The starting design was a 69-residue minibinder modelled against a beta-galactosidase from rosids, or possibly one domain of that enzyme. Its third strand ran along the edge of a target sheet, with its second strand and its helix touching the surface nearby. All structures and effects on binding described here were computed, and none was tested by experiment.

Target sequence: MSQSPEVRLSCEHGWHIAAINFASFGTPEGKCGTFTPGNCHADMLTIVKKACIGQDGCSIPISAAKLGDPCPGVVKRFVVEALCSE

Starting design: NVEELEQELQQELQEEVQELRQQGEEVVDVKLKVEEVEEEPGQYVFQRTIIRKITPGGRLLTVVLYLAQ

A model of the two together, with the target as the first chain:
């Protein structure tokens, strides 16, 4: 639904998303460059790759009904690390 | 409240960027966006983005999104 919250990825103008290095919905652990899945992990790699690879930007709706809810009642976040290439 | 959470996230983001730079990373862009969800007043999306240069033709994009009230 266009009114749902969404994750937005954007490369610089003229650049494109070449790879997705990490994608998780749940409680991933770590910081920039060091993310690992936590106790609550929905693997988002396939969804993010299909939406974003080859694009200069992409949007992924955040909806538990569409993404699945790996741990109901837990505050979750969506984390993506991607490569932008010229 | 949303203003306090935004301030906390901004502080954490700045600390993470400082750590990255101390580790020798070249951080080329940092953003925090806050948007209210149209169908659910009082619910917000926070998206933080860090972009690092890894090669002349490559950038690593890290995006974290939270839902909050």
């Amino acid at each position: 639904m266009s009114q749902s919250p969404e994750v937005r990825l954007s490369c610089e103008h003229g650049w494109h998303i070449a790879a997705i290095n990490f994608a998780s919905f749940g409680t991933p652990e770590g910081k920039c460059g060091t993310f690992t899945p936590g106790n609550c992990h929905a693997d988002m790699l396939t969804i993010v790759k299909k939406a974003c690879i080859g694009q200069d930007g992409c949007s992924i709706p955040i909806s538990a009904a569409k993404l699945g809810d790996p741990c109901p009642g837990v505050v979750k976040r969506f984390v993506v690390e991607a490569l932008c290439s010229e | 409240n949303v203003e306090e959470l935004e301030q906390e996230l901004q502080q954490e983001l700045q600390e993470e960027v400082q750590e990255l730079r101390q580790q020798g990373e070249e951080v080329v862009d940092v953003k925090l966006k806050v948007e209210e969800v149209e169908e659910e007043p009082g619910q917000y999306v926070f998206q933080r983005t860090i972009i690092r240069k890894i090669t002349p033709g490559g950038r690593l994009l890290t995006v974290v999104l939270y839902l909050a009230q």

Binder Gly57, Arg59, Leu61, Val63 and Leu65 formed a ladder of backbone hydrogen bonds with target Glu86, Cys84, Ala82, Val80 and Phe78, respectively. Binder Thr62 hydrogen-bonded to target Glu81, and Arg52 formed a salt bridge with it. From the helix, Glu16, Glu19 and Leu20 met the target loop carrying Lys31 and Cys32. Each step altered the parent sequence, meaning the best design up to that point. Below, residues belong to the binder unless assigned to the target.

Step 1 changed Glu16 to Tyr and Arg52 to Lys, and predicted affinity was lower. Tyr16 kept the hydrogen bond to the backbone of target Cys32, but Lys52 lost the salt bridge to target Glu81, and Leu20 no longer reached Cys32. Lysine preserves the charge but may lack the reach this site requires. The parent sequence was kept.

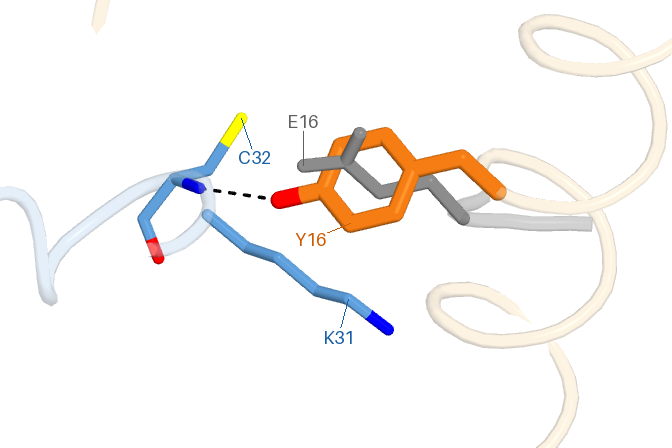
Glu16 to Tyr beside target Lys31 and Cys32, with the old side chain in gray, the new one in orange and target residues in blue. Each close-up shows one of several predicted models, with close polar atoms joined by dashes; the description keeps to bonds found in a majority of the models.

In step 2, Leu20 to Glu and Tyr66 to His weakened the modelled interaction and were dropped. Glu20 still lay against target Cys32, bringing a charge to a previously nonpolar contact. His66 touched target Arg77 without the tyrosine's hydrogen bond, and Arg48 now sat near that same positive residue.

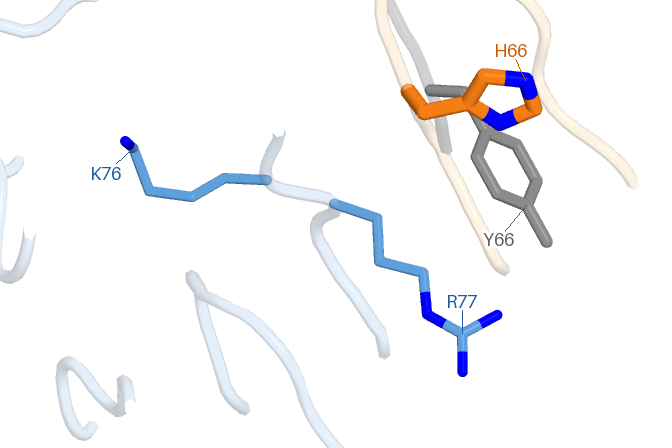
Tyr66 to His, with target Lys76 and Arg77.

Step 3, Gly57 to Ile with Val64 to Phe, was predicted to be very harmful and was discarded. Ile57 kept the backbone bond to target Glu86 and added side-chain contact, while Phe64 reached target Phe35 as well as Val79. These added contacts did not explain the loss. A branched residue may have strained the glycine loop, or the ring may have been too bulky.

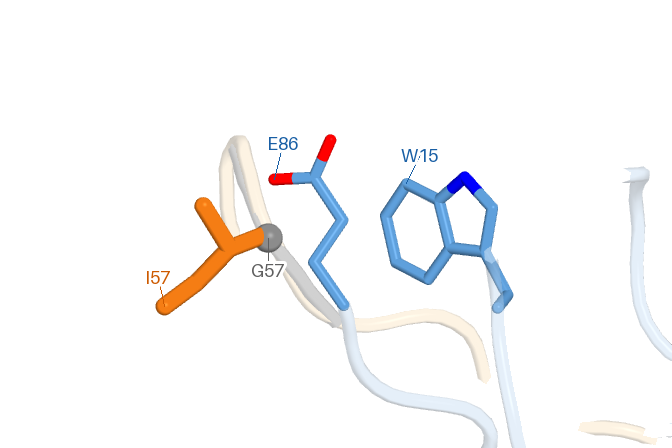
Gly57 to Ile, with target Trp15 and Glu86.

Step 4 combined Glu19 to Asp, Val45 to Asn and Arg52 to Ala, and the modelled interface deteriorated. Asp19 preserved the salt bridge to target Lys31, but Asn45 only grazed target Pro5, and Ala52 reached neither Cys32 nor Glu81 of the target. The backbone bond at Gly57 also disappeared. None of these changes was retained.

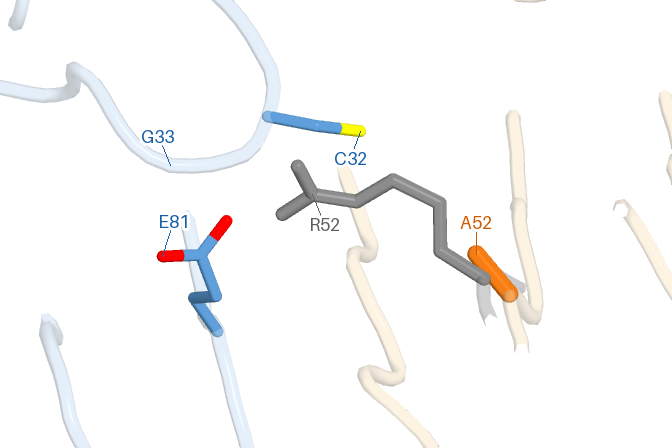
Arg52 to Ala, with target Cys32, Gly33 and Glu81.

With Arg52 to Ala, Leu61 to Trp and Leu65 to Val in step 5, predicted affinity was much lower, and the set was rejected. Ala52 again gave up the salt bridge, whereas Val65 kept the leucine's partners. Trp61 held its backbone bond, but its side chain left target Leu9 and Ala82 for Ser10 and Cys11, suggesting that the large ring fitted poorly where leucine had sat.

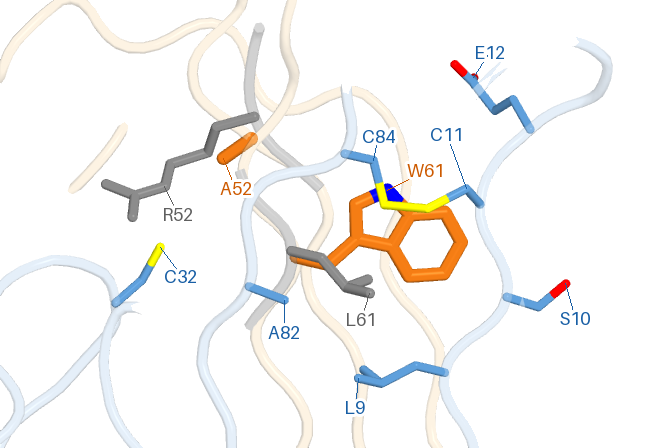
Leu61 to Trp and Arg52 to Ala, with target Leu9, Ser10, Cys11, Cys32, Ala82 and Cys84.

Step 6 introduced Glu39 to Gln, Gln47 to Thr and Thr62 to Tyr, which made the modelled interaction far weaker. Gln39 touched the target's N-terminus, but the shorter Thr47 lost the hydrogen bond to the backbone of target Arg8. Tyr62 lay against target Cys32 and Phe35, abandoning Glu81, and Arg52 lost touch with Cys32. The missing hydrogen bonds were a plausible cause, and the parent sequence stood.

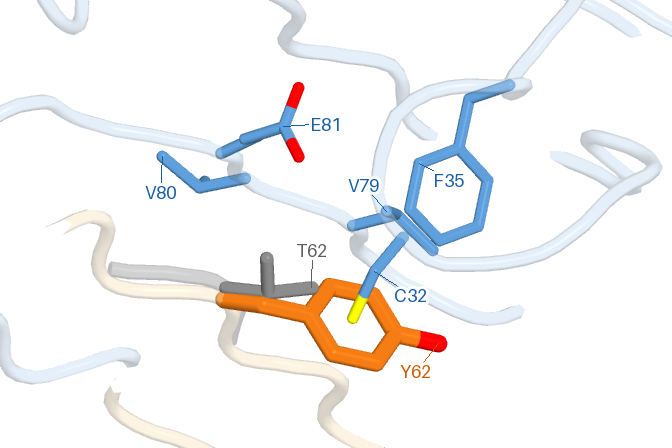
Thr62 to Tyr, with target Cys32, Phe35 and Glu81.

Glu16 to Arg, Gly57 to Pro and Tyr66 to Ile, tried in step 7, were together predicted to be harmful and were set aside. Arg16 placed a positive charge beside target Lys31 and lost the hydrogen bond to target Cys32. Pro57, which has no amide hydrogen to donate, lost the backbone bond to target Glu86. Ile66 touched target Arg77 without hydrogen-bonding to it.

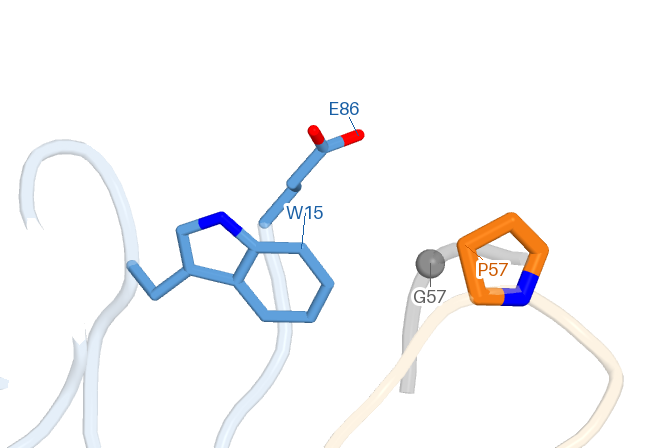
Gly57 to Pro, with target Trp15 and Glu86.

Step 8 changed Glu16 to Asp, Gln47 to Arg and Val64 to Thr; predicted affinity fell, so the parent sequence remained. Asp16, apparently too short, hardly reached target Lys31 and lost the bond to target Cys32. Arg47 bonded to the target backbone at Glu6 instead of Arg8. Thr64 touched target Arg77 and Val79, placing a polar group beside the nonpolar valine.

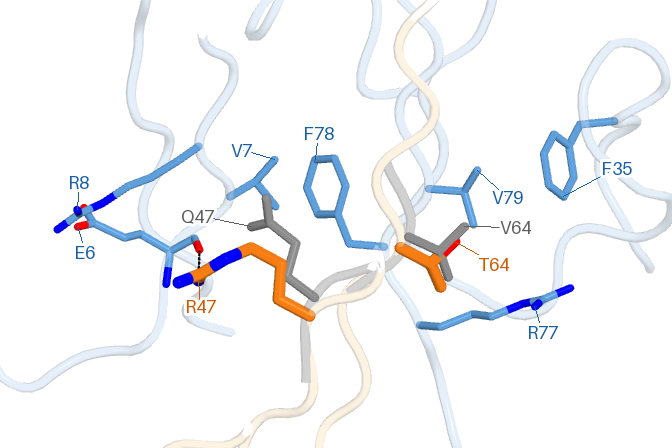
Val64 to Thr and Gln47 to Arg, with target Glu6, Arg8, Arg77 and Val79.

In step 9, Ile51 to Val, Gly58 to Glu and Leu60 to Ile improved the modelled interface. Position 51 had no lasting target contact before or after. Glu58 lay against target Leu83, which glycine had not reached, Ile60 stayed on that same leucine, and Thr62 gained target Phe35. Fuller coverage of Leu83 or a better-ordered strand may have helped, although no change was isolated. This design became the parent sequence.

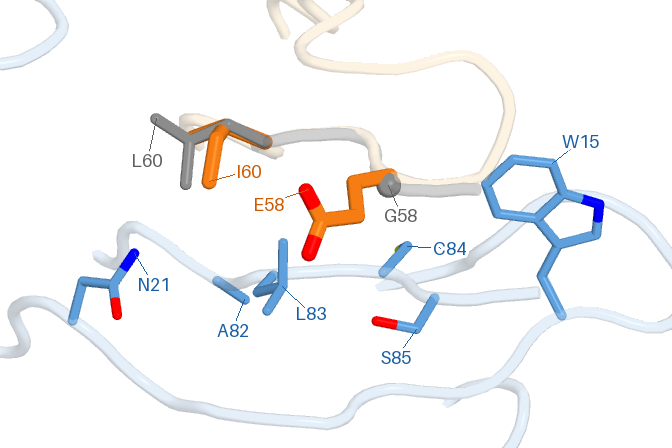
Leu60 to Ile and Gly58 to Glu, with target Trp15, Leu83 and Cys84.

Step 10 made the changes Glu19 to Lys, Val37 to Ala and Leu65 to Ala, leaving predicted affinity about the same. Lys19 lost the salt bridge to target Lys31, while Ala37 still touched target Pro5. Ala65 lost target Ile62 but kept Val7 and the backbone bond to Phe78. The lost contacts therefore appeared dispensable, but the changes were not adopted.

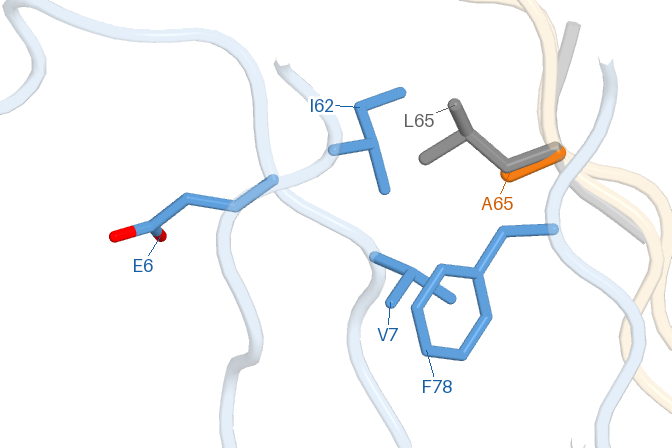
Leu65 to Ala, with target Val7, Ile62 and Phe78.

Val37 to Leu, Glu58 to Lys and Val64 to Ile, in step 11, were predicted to be harmless but no better, and were not kept. Leu37 stayed on target Pro5, and Ile64 added target Phe35 to the valine's contacts with Arg77 and Val79. Lys58 merely brushed target Leu83, so neither that contact nor a negative charge at 58 seemed essential.

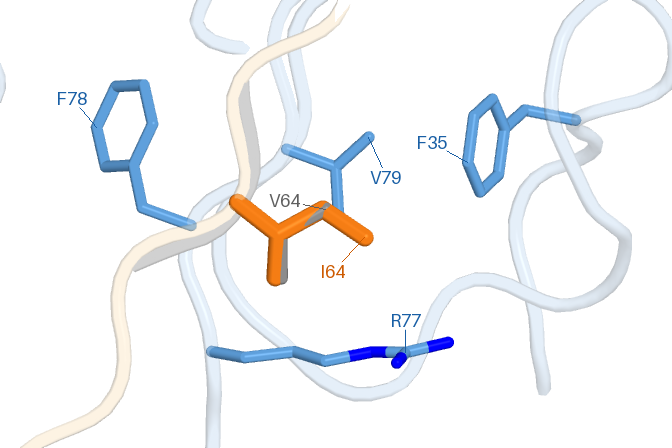
Val64 to Ile, with target Phe35, Arg77 and Val79.

Step 12 paired Glu39 to Asp with Val64 to Ile, and the modelled interaction was essentially unchanged. Asp39 gave up faint contacts with target Gln3 and Ser4. Ile64 again reached target Phe35, with no evident net benefit, and the parent sequence was retained.

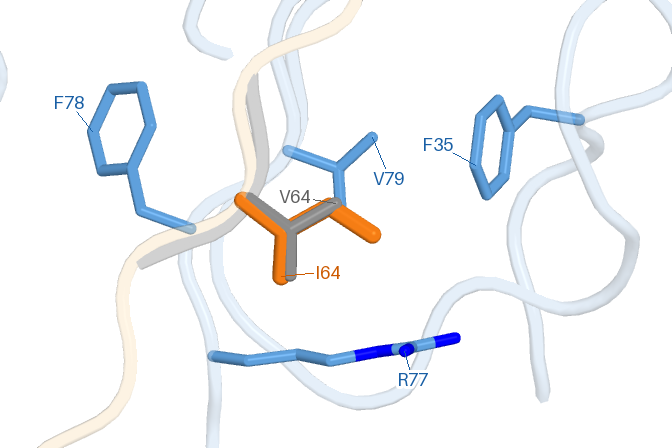
Val64 to Ile, near target Phe35, Arg77, Phe78 and Val79.

Predicted affinity was lower after step 13, which changed Glu38 to Val, Val45 to Leu and Thr62 to Lys. Val38 touched target Ser2, and Leu45 remained on target Pro5. Despite its complementary charge, Lys62 formed no salt bridge with target Glu81 and lost the threonine's hydrogen bond. Glu16 and Ile50 also lost their hold on the target's Cys32 loop, perhaps crowded by the longer side chain. The variant was discarded.

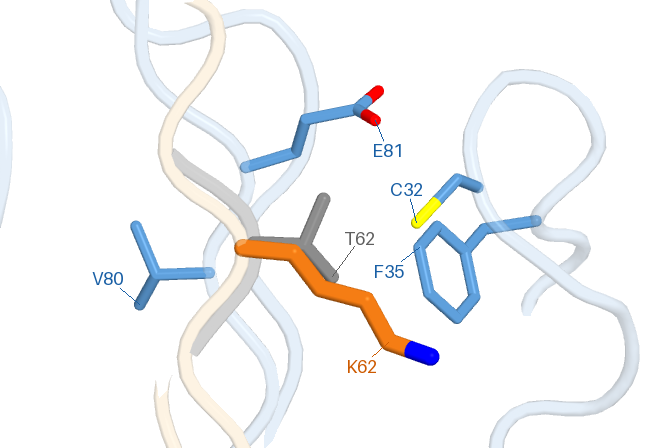
Thr62 to Lys, with target Cys32, Phe35 and Glu81.

Step 14 brought in Gln47 to Trp, Val63 to Ile and Tyr66 to Asp, and the modelled interaction weakened. Ile63 added contact with target Leu9, and Asp66 formed a salt bridge with target Arg77. Against these gains, Trp47 touched target Arg8 without bonding to its backbone, Leu67 left target Pro5, and Arg48 lay near target Arg77. The changes were not carried forward.

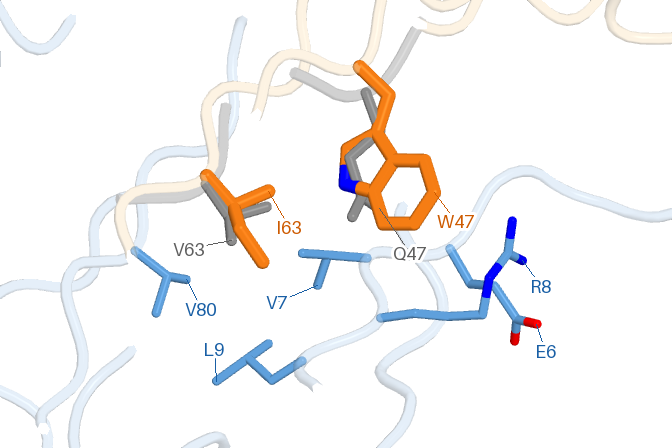
Val63 to Ile and Gln47 to Trp, with target Arg8, Leu9 and Val80.

In step 15, Glu38 to Asp, Glu39 to Gln and Ile60 to Trp were predicted to be neutral, leaving the parent sequence in place. Asp38 settled against target Gln3, while Gln39 made no regular contact. Trp60 spread from target Leu83 onto Asn21 and Ala82, and Thr62 lost target Phe35. Position 60 appeared to have room for a large ring.

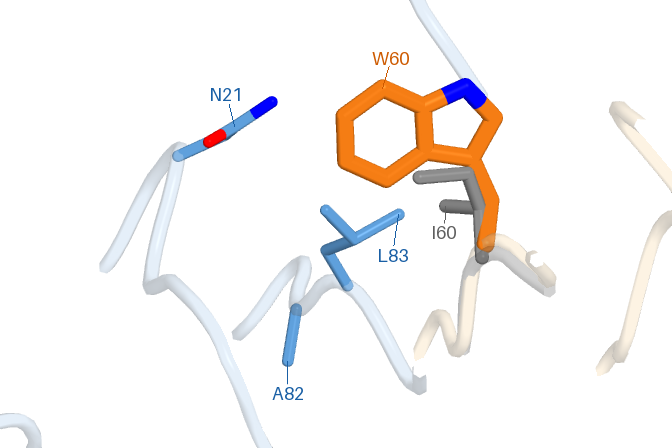
Ile60 to Trp, with target Asn21, Ala82 and Leu83.

Step 16 changed Val64 to Ile and Tyr66 to Asn, and predicted affinity was higher. Ile64 exchanged target Arg77 for Phe35 while keeping Val79. Asn66 lost the tyrosine's hydrogen bond and scarcely touched target Arg77, which now had Arg48 nearby. The contacts did not readily explain the gain. Because Ile64 had appeared in two neutral steps, Asn66 or the pairing may have mattered. Both changes entered the parent sequence.

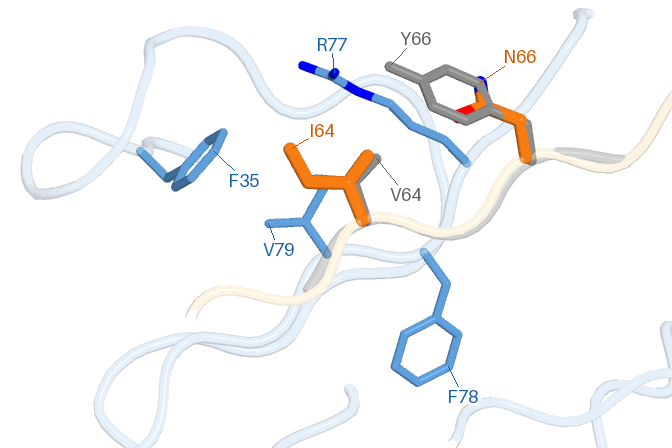
Val64 to Ile and Tyr66 to Asn, with target Phe35, Arg77 and Val79.

The modelled interface deteriorated in step 17, with Gly57 to Ser, Leu61 to Lys and Ile64 to Phe. Ser57 and Phe64 kept their predecessors' contacts. Lys61 stayed on target Leu9 and gained a hydrogen bond to the backbone of target Ser10, but left target Cys84. A charged side chain probably suited this nonpolar site poorly. The set was rejected.

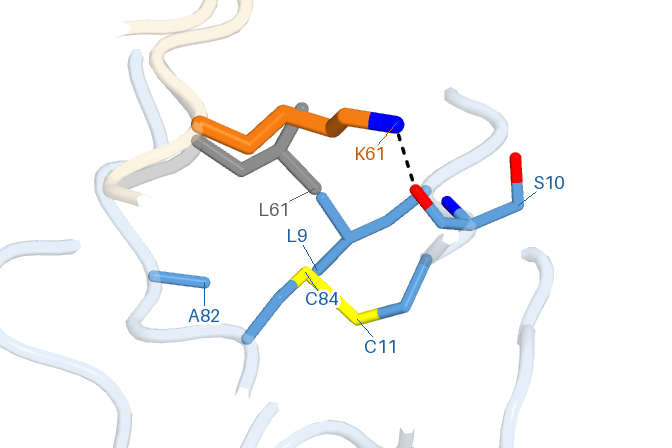
Leu61 to Lys, with target Leu9, Ser10 and Cys84.

Step 18, comprising Gln47 to Met, Arg59 to Lys and Ile64 to Val, was predicted to be harmful and was not adopted. Lys59 reproduced the arginine's contacts, including a salt bridge to target Glu12. Met47 touched target Val7 and Arg8 but lost the hydrogen bond to the Arg8 backbone, and Val64 no longer reached target Phe35. Contacts at Glu16, Val37 and Glu39 also lapsed.

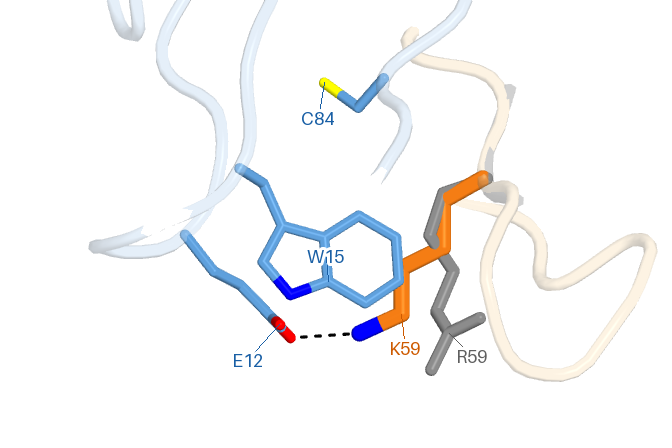
Arg59 to Lys, with target Glu12, Trp15 and Cys84.

The best design overall came from step 16 and carried Ile51 to Val, Gly58 to Glu, Leu60 to Ile, Val64 to Ile and Tyr66 to Asn. Its predicted affinity exceeded that of the starting design, and its interface was modelled with confidence.

Final design: NVEELEQELQQELQEEVQELRQQGEEVVDVKLKVEEVEEEPGQYVFQRTIVRKITPGERILTVILNLAQ

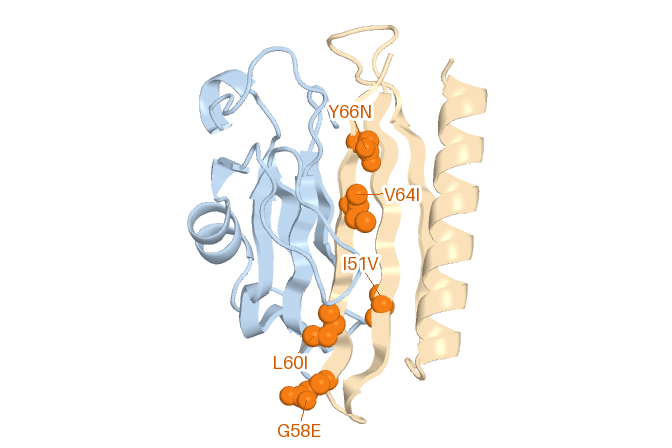
The final complex, with the target in pale blue, the binder in pale orange and side chains that differ from the start as orange spheres.

The predictions favored a binder whose strand at positions 57 to 65 kept its full backbone pairing with target residues 78 to 86. Along it, they favored glycine at 57, leucine at 61 between target Leu9 and Cys84, a nonpolar residue at 60 over target Leu83, and valine or isoleucine at 64 near target Val79 and Phe35. The favored polar anchors were Arg52 and the small Thr62 for target Glu81, Glu16 for the Lys31 and Cys32 loop, and Gln47 for the Arg8 backbone. Positions 19, 37 to 39, 58 and 65 appeared more permissive, and the hydrogen bond from position 66 to target Arg77 was not required.

Because changes always came in groups, the cautions remained inferences. The predictions disfavored shortening Arg52, replacing Gly57, placing a bulky or charged residue at 61 or 62, using phenylalanine at 64, and giving up the hydrogen bonds made by Glu16 or Gln47, even in exchange for more contact elsewhere.